The target is (R)-mandelonitrile lyase from Succinatimonas, possibly a single domain of it.

Target sequence: MKKILSLLAAFTVSFAATAADTAVQTITYNGEHQVSYANNNNFTGTAIVTALFDATKETRSYGAIVTFEPGAHTAWHSHTLGQKLIVTDGVGYTQYENGQVEIIKAGDVVVCPPGIKHWHGAALNSPMTHIAIGEKDERPSAVWYEKISEQEYADLINGANKQK

Starting minibinder: SSPLARLLYRSLRRNYRTFEARARRAPDDEDLQERFRRYAAAAERLIAMGEEEFERIRDDGPPDSEERQEFEADMQEANDAYDQFV

The two are predicted to dock like this:
Amino acid sequence: MKKILSLLAAFTVSFAATAADTAVQTITYNGEHQVSYANNNNFTGTAIVTALFDATKETRSYGAIVTFEPGAHTAWHSHTLGQKLIVTDGVGYTQYENGQVEIIKAGDVVVCPPGIKHWHGAALNSPMTHIAIGEKDERPSAVWYEKISEQEYADLINGANKQK
Amino acid sequence: SSPLARLLYRSLRRNYRTFEARARRAPDDEDLQERFRRYAAAAERLIAMGEEEFERIRDDGPPDSEERQEFEADMQEANDAYDQFV
Repeated sequence: MKKILSLLAAFTVSFAATAADTAVQTITYNGEHQVSYANNNNFTGTAIVTALFDATKETRSYGAIVTFEPGAHTAWHSHTLGQKLIVTDGVGYTQYENGQVEIIKAGDVVVCPPGIKHWHGAALNSPMTHIAIGEKDERPSAVWYEKISEQEYADLINGANKQK
Repeated sequence: SSPLARLLYRSLRRNYRTFEARARRAPDDEDLQERFRRYAAAAERLIAMGEEEFERIRDDGPPDSEERQEFEADMQEANDAYDQFV
């Protein structure tokens, strides 16, 4: 009886100590994020990218906040492992290669499957902010195609508004 | 005076230090030196105005004003030069 209880107690202490020494939670506080302008090769207008987290050895997801100024938008692009967009503020627009232009607002979520081309951006006269979440492996996480001109974008947005 | 403008300014200063340090470690890399020179020209103007002025121009400057457009051009040049570096 006593020998079995002693072995269980020693075993418990060993596991707790090992777990505490090997991994830690990290926090990036507001005010410490890396912030940059989106790449002009892949965006039209001004968009700002706030880095949230990146892939590690253990996890492949990454996240950023993207803030689009009025009229700003991405080129056509795809994500090798897909992309999720969570709209947090403003009015945006998106289209995938086989669909119509859709209006997206705060609280809306876009799930773009792996390899599917899409674009996204703000309304012509108001900004939009979304979280972008993707996954990385050894391949490029994104593949970029043609840009959408300011005029073509205006036509897409105006066309979508007329269908409402 | 938004949190975003302050984050942009501080990120720009941090990037300047990072890029400058790499340029110092590779004085014979002519391509890197040219890229840093382009970056520094734009980034130094933005940093020199100070955090308050940077925030005022970004947050309160009319988008079509010459002041705001020059600011945006410098931000894009610095960002483009830094992105290709890292």

Nothing here is measured: every structure and every effect on binding is a model's prediction.

Q: What does L7F/N79R, in the binder's helices 1 and 4, do to the starting design?

A: The predicted effect is negative, so the starting design stays. Neither version has a reliable placement on the target, leaving no contacts to explain the difference.

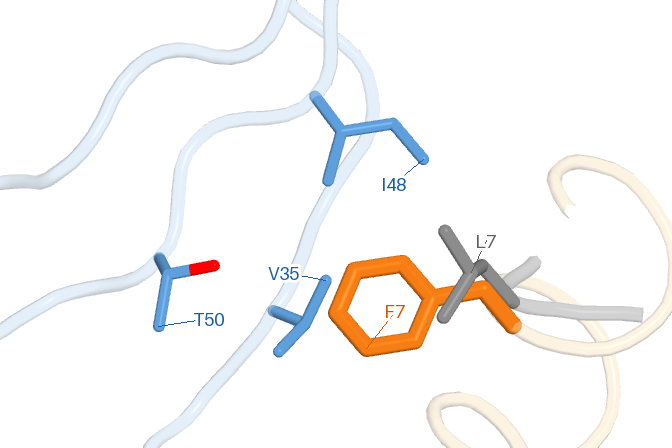
L7F near target V35, I48 and T50, with the old binder overlaid on the new pose, the old side chain gray, the new one orange and target residues blue. Throughout, dashed lines are the polar contacts of just the one model drawn; a bond that most other predictions lack is treated as absent in the text.

Q: How does D59A, in helix 3, fare?

A: It underperforms in silico and is dropped. The replacement removes a negative charge, but the binding mode is uncertain both with and without it.

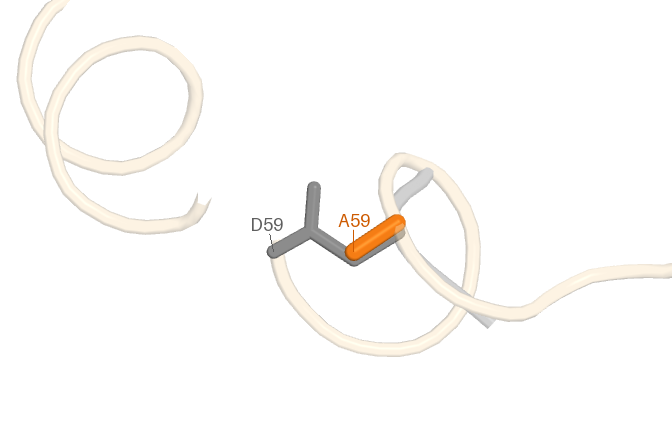
D59A, with the old binder overlaid on the new pose and no target residue near enough to draw.

Q: What about L4R in helix 1, with R68N/E72H in helix 4?

A: The calculation disfavors the trio, which is set aside. The binder still finds no convincing position, so no contact can be blamed.

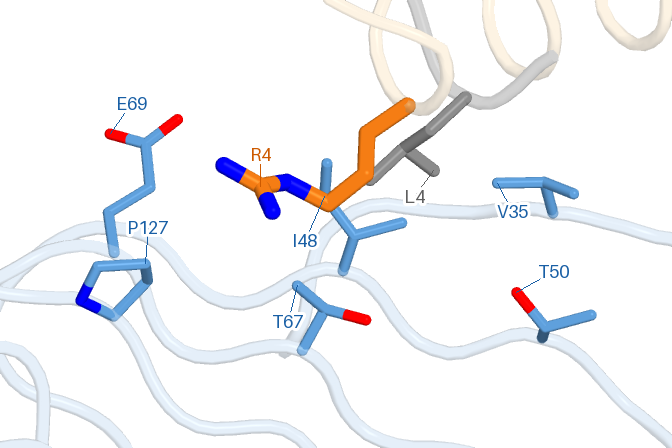
L4R with nearby target residues, including V35, I48, T67 and E69.

Q: What happens with R58F, in helix 3?

A: This design is predicted to bind better and becomes the best design so far. A credible pose emerges, with binder F58 resting against target Y37 and I48, both in strands. An aromatic ring probably suits this largely nonpolar patch better than a charged arginine.

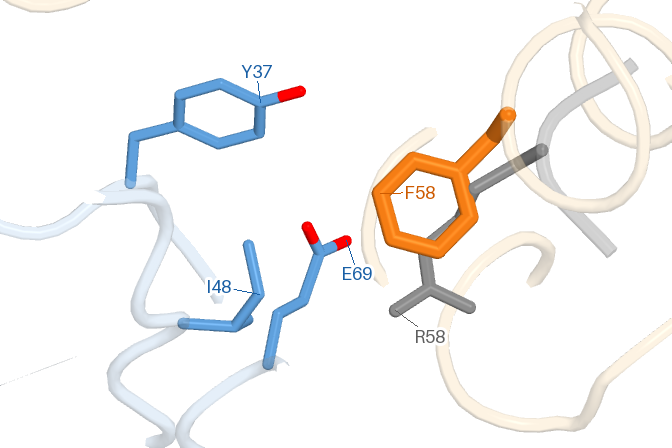
R58F beside target Y37, I48 and E69.

Q: How does L7F do alone, on top of R58F?

A: It is far inferior by the score and is discarded. Binder L7 lies against target G31 and V35, and with phenylalanine there the pose is no longer dependable. The larger, rigid ring may not fit where helix 1 meets the target.

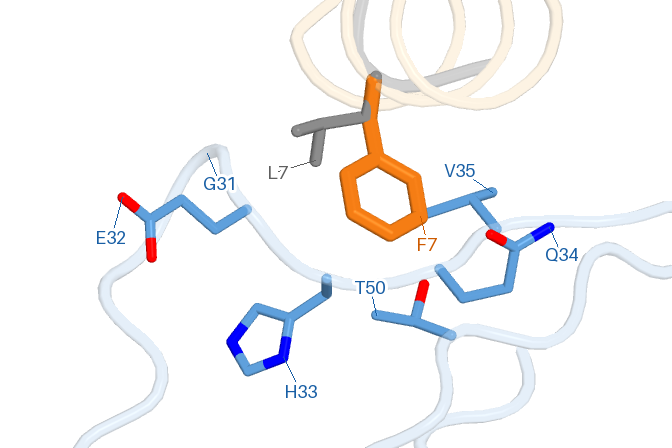
L7F overlaid on the earlier pose, near target G31 through V35 and T50.

Q: What comes of E72D, in helix 4?

A: The predicted effect is strongly positive, making this the best design so far. Like the glutamate, binder D72 hydrogen-bonds to target Y37 and packs against it. The pose shifts, however, and binder Q76 gains hydrogen bonds to the backbone of target loop residues A38 and N40. The shorter side chain plausibly keeps its hold on the tyrosine while letting helix 4 settle against that loop.

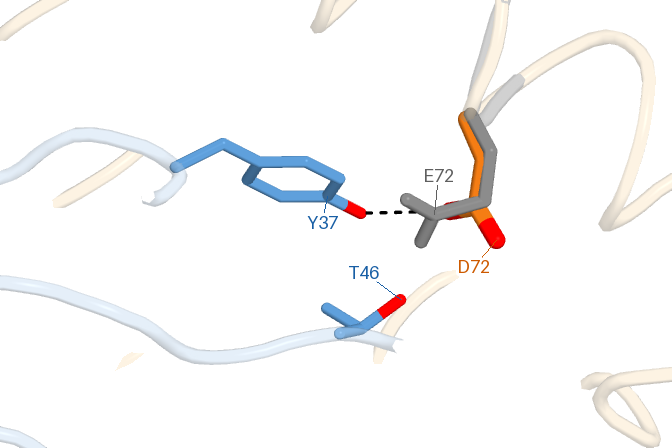
E72D near target Y37 and T46, with the old binder overlaid on the new pose.

Q: How does A78V/D83R, further along helix 4, compare?

A: The pair is predicted to bind much worse and is not kept. Neither position touches the target consistently, before or after, so contacts do not explain the drop. Valine suits helices less well than alanine, which may contribute.

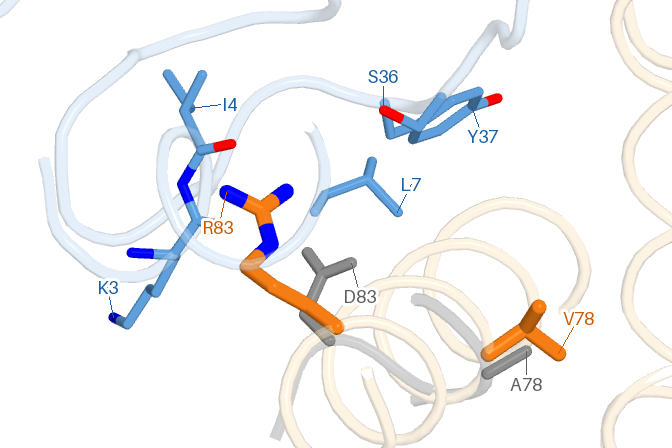
A78V/D83R near target K3, I4, L7, S36 and Y37, with the old binder overlaid on the new pose.

Q: What follows from L4F/R10K/R14K, all in helix 1?

A: This variant underperforms badly in silico and is dropped. Binder F4 meets target I48 and T67 as the leucine does, and K10 turns a faint contact with target G31 into a hydrogen bond to its backbone. But binder K14 only grazes target Q34, losing arginine's hydrogen bond, and binder S11 no longer packs against target V35. These losses may outweigh the gain, though no single replacement can be held responsible.

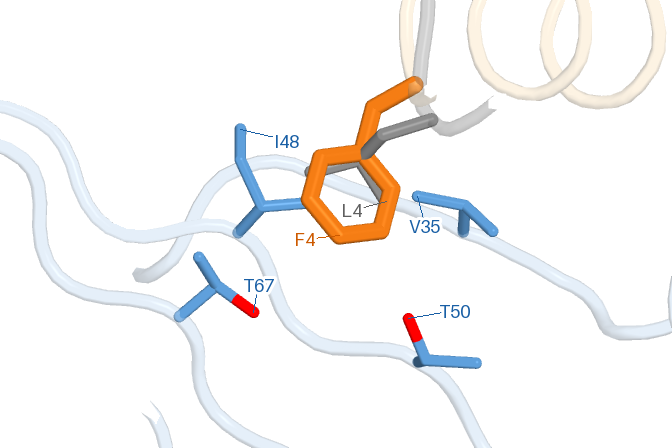
L4F among target V35, I48, T50 and T67.

Q: What does D83R do by itself?

A: It is disfavored by the calculation, so R58F/E72D remains the best design so far. Binder D83 has no lasting target contact, and R83 merely brushes target N39, which does not explain the decline. The steeper fall with A78V/D83R suggests that the valine adds a cost.

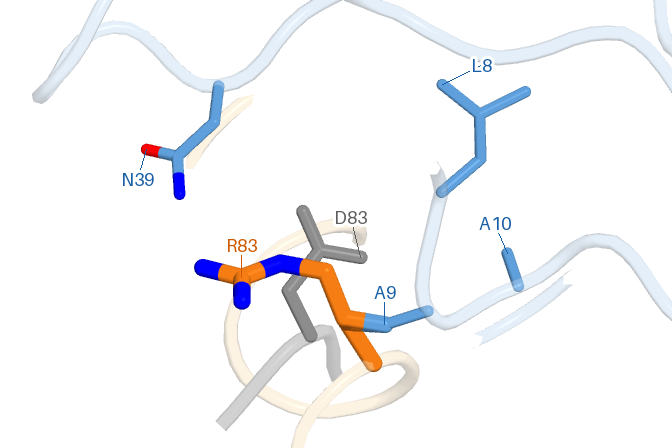
D83R near target L8, A9, A10 and N39.

Q: And E70A, also in helix 4?

A: The predicted effect is neutral, and the replacement is not adopted at this step. Neither side chain engages the target steadily, consistent with this charge mattering little here.

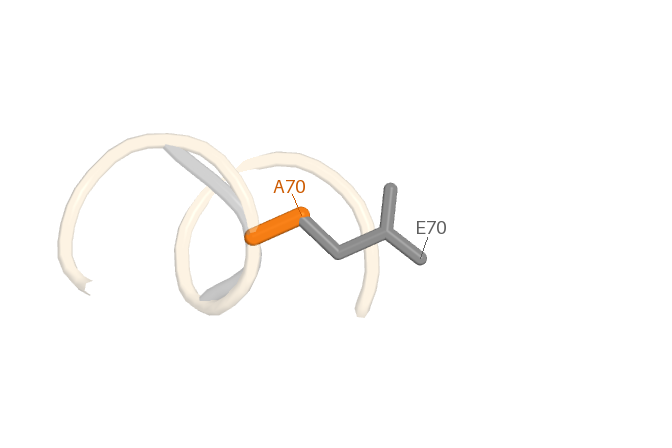
E70A, with the old binder overlaid on the new pose and no target residue within drawing range.

Q: How does R25M/P27A/N79Q turn out?

A: It is about level by the score and is not carried forward. Binder positions 25, in helix 1, and 27, in a loop, make no regular target contact. In helix 4, N79 hydrogen-bonds to the backbone of target Y37, whereas the longer Q79 only skims target S36, Y37 and N39. Binder D83 gains a hydrogen bond to target N39, perhaps offsetting that loss.

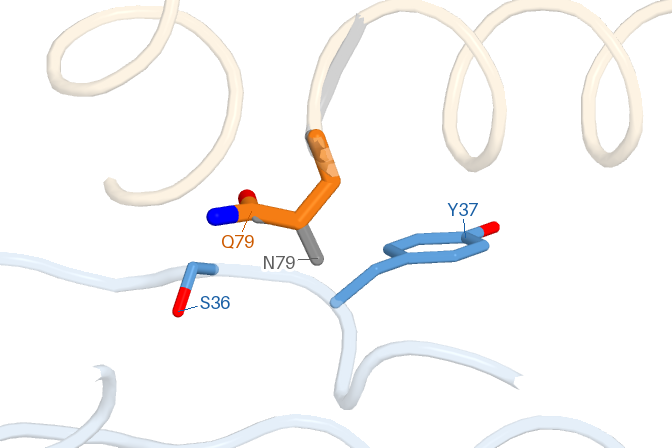
N79Q near target S36 and Y37, with the old binder overlaid on the new pose.

Q: What is the effect of N79S?

A: The design is predicted to bind worse and is set aside. Binder S79 packs against target Y37 but lacks asparagine's hydrogen bond to its backbone, and binder Q76 loses its bond to the backbone of target N40. In this setting, serine seems to anchor helix 4 less well.

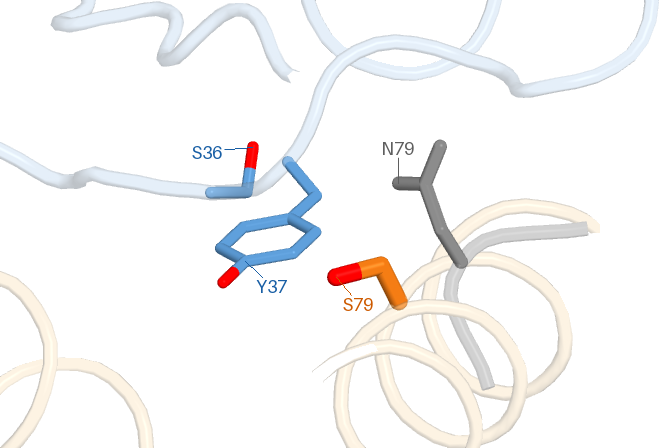
N79S beside target S36 and Y37.

Q: What happens when E70A/N79S/D83R are combined?

A: Together they outperform the best design so far in silico and take its place, although none helps alone. Binder S79 and R83 both hydrogen-bond to the backbone of target Y37, with S79 also packing against that residue and R83 against target N39. A70 still makes no steady contact.

Elsewhere, binder R14 gains packing and a backbone hydrogen bond at target E32. Binder L7 loses touch with target V35, and Q76 loses its bond to the backbone of target N40. The small serine may leave room for arginine to reach the strand, but that pair is never tried without E70A.

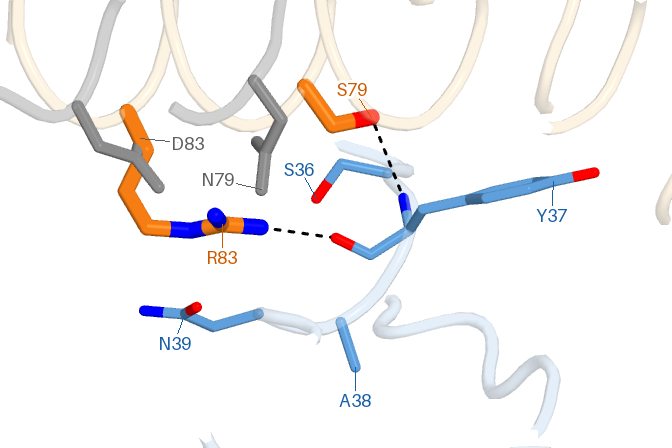
N79S and D83R alongside target S36, Y37, A38 and N39.

Q: What does L7F/M75P do to this design?

A: The predicted effect is strongly negative, and both replacements are dropped. Binder L7 sits against target G31 and binder M75 against target Y37, while the variant has no trustworthy pose. Proline tends to break helices and could disrupt helix 4, but L7F alone unsettles an earlier design, so the proline's share is unknown.

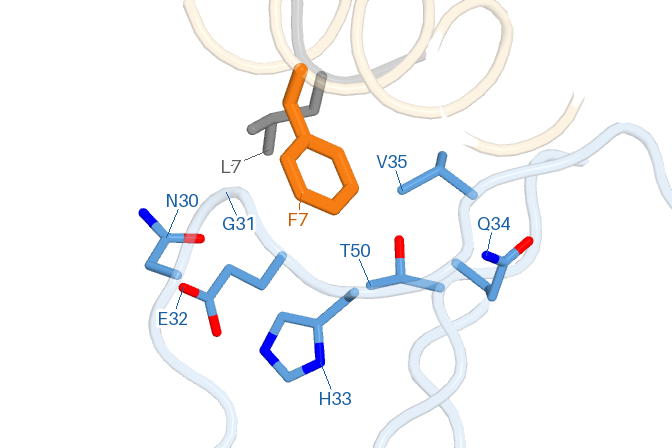
L7F overlaid on the earlier pose, near target N30 through V35 and T50.

Q: How does E20R/D80N, in helices 1 and 4, fare?

A: The calculation favors it, and it becomes the best design so far. Binder D80 makes only glancing contact with target N39 and N40, whereas N80 hydrogen-bonds to N40. An amide can both donate and accept hydrogen bonds, which may suit this asparagine-rich loop. Binder position 20 has no steady target contact either way, but both replacements make the binder more positive, and neither is tested alone.

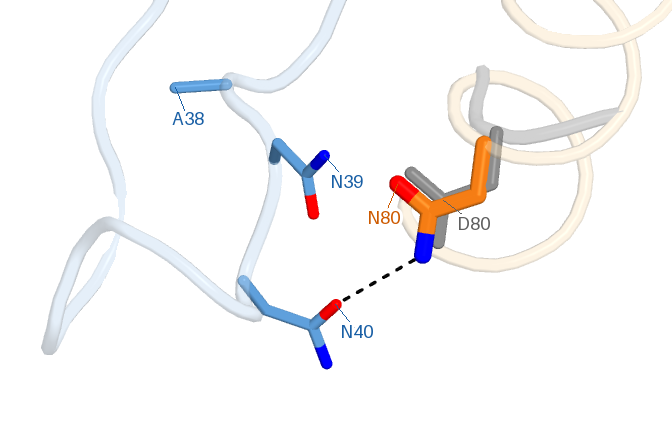
D80N next to target A38, N39 and N40.

Q: What about P3E/E30P, in helices 1 and 2?

A: Predicted binding is essentially unchanged, so the pair is not kept. Binder E3 adds a hydrogen bond to target N30 where proline has no stable contact, while binder position 30 stays out of the interface. An extra hydrogen bond need not bring a net gain.

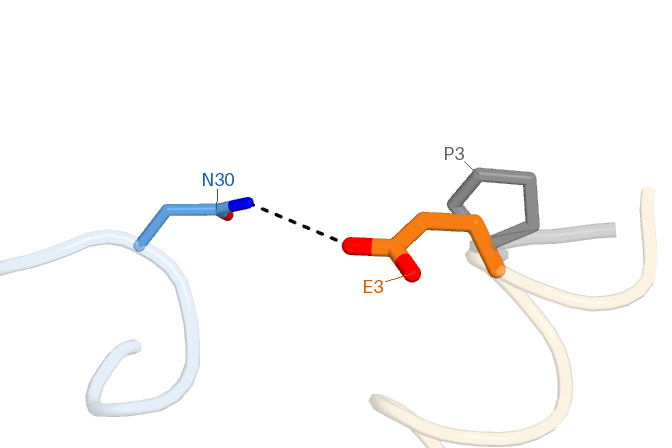
P3E near target N30.

Q: Which design comes out best overall?

A: The one carrying E20R/R58F/E70A/E72D/N79S/D80N/D83R. It is far superior to the start by the score, and its interface is modelled with confidence.

Final sequence: SSPLARLLYRSLRRNYRTFRARARRAPDDEDLQERFRRYAAAAERLIAMGEEEFERIFDDGPPDSEERQAFDADMQEASNAYRQFV

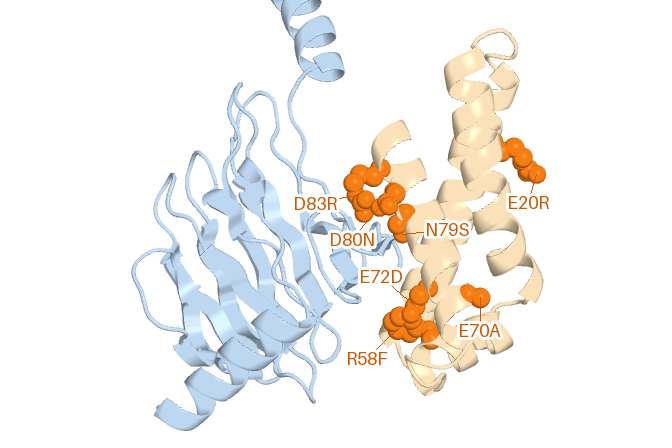
The whole final complex, with the target pale blue, the binder pale orange and side chains that differ from the start as orange spheres.

Q: What does this target want from a binder?

A: The predictions favor nonpolar side chains over the target's strands. Binder L4 covers target I48 and T67, L8 covers V35 through Y37 and I48, and F58 rests on I48. Target Y37 is the hub for helix 4, contacted by binder D72, M75, Q76, S79 and R83, with aspartate preferred to glutamate at 72.

Around this core, they favor polar side chains, often bonding to the target's backbone. In helix 1, binder S11 hydrogen-bonds to target V35, R14 to G31 through H33, and N15 to Q34. In helix 4, binder Q76 and N80 bond to target A38 and N40 respectively, and R68 forms a salt bridge with target E69. Several of these positions are never varied, so their roles rest on modelled contacts alone.

The predictions argue against phenylalanine at binder position 7, where leucine fits against target G31, and against N79S or D83R alone, since these help only in combination, alongside E70A. Proline at 75, valine at 78 and the L4F/R10K/R14K set also call for caution, although their individual replacements are never isolated.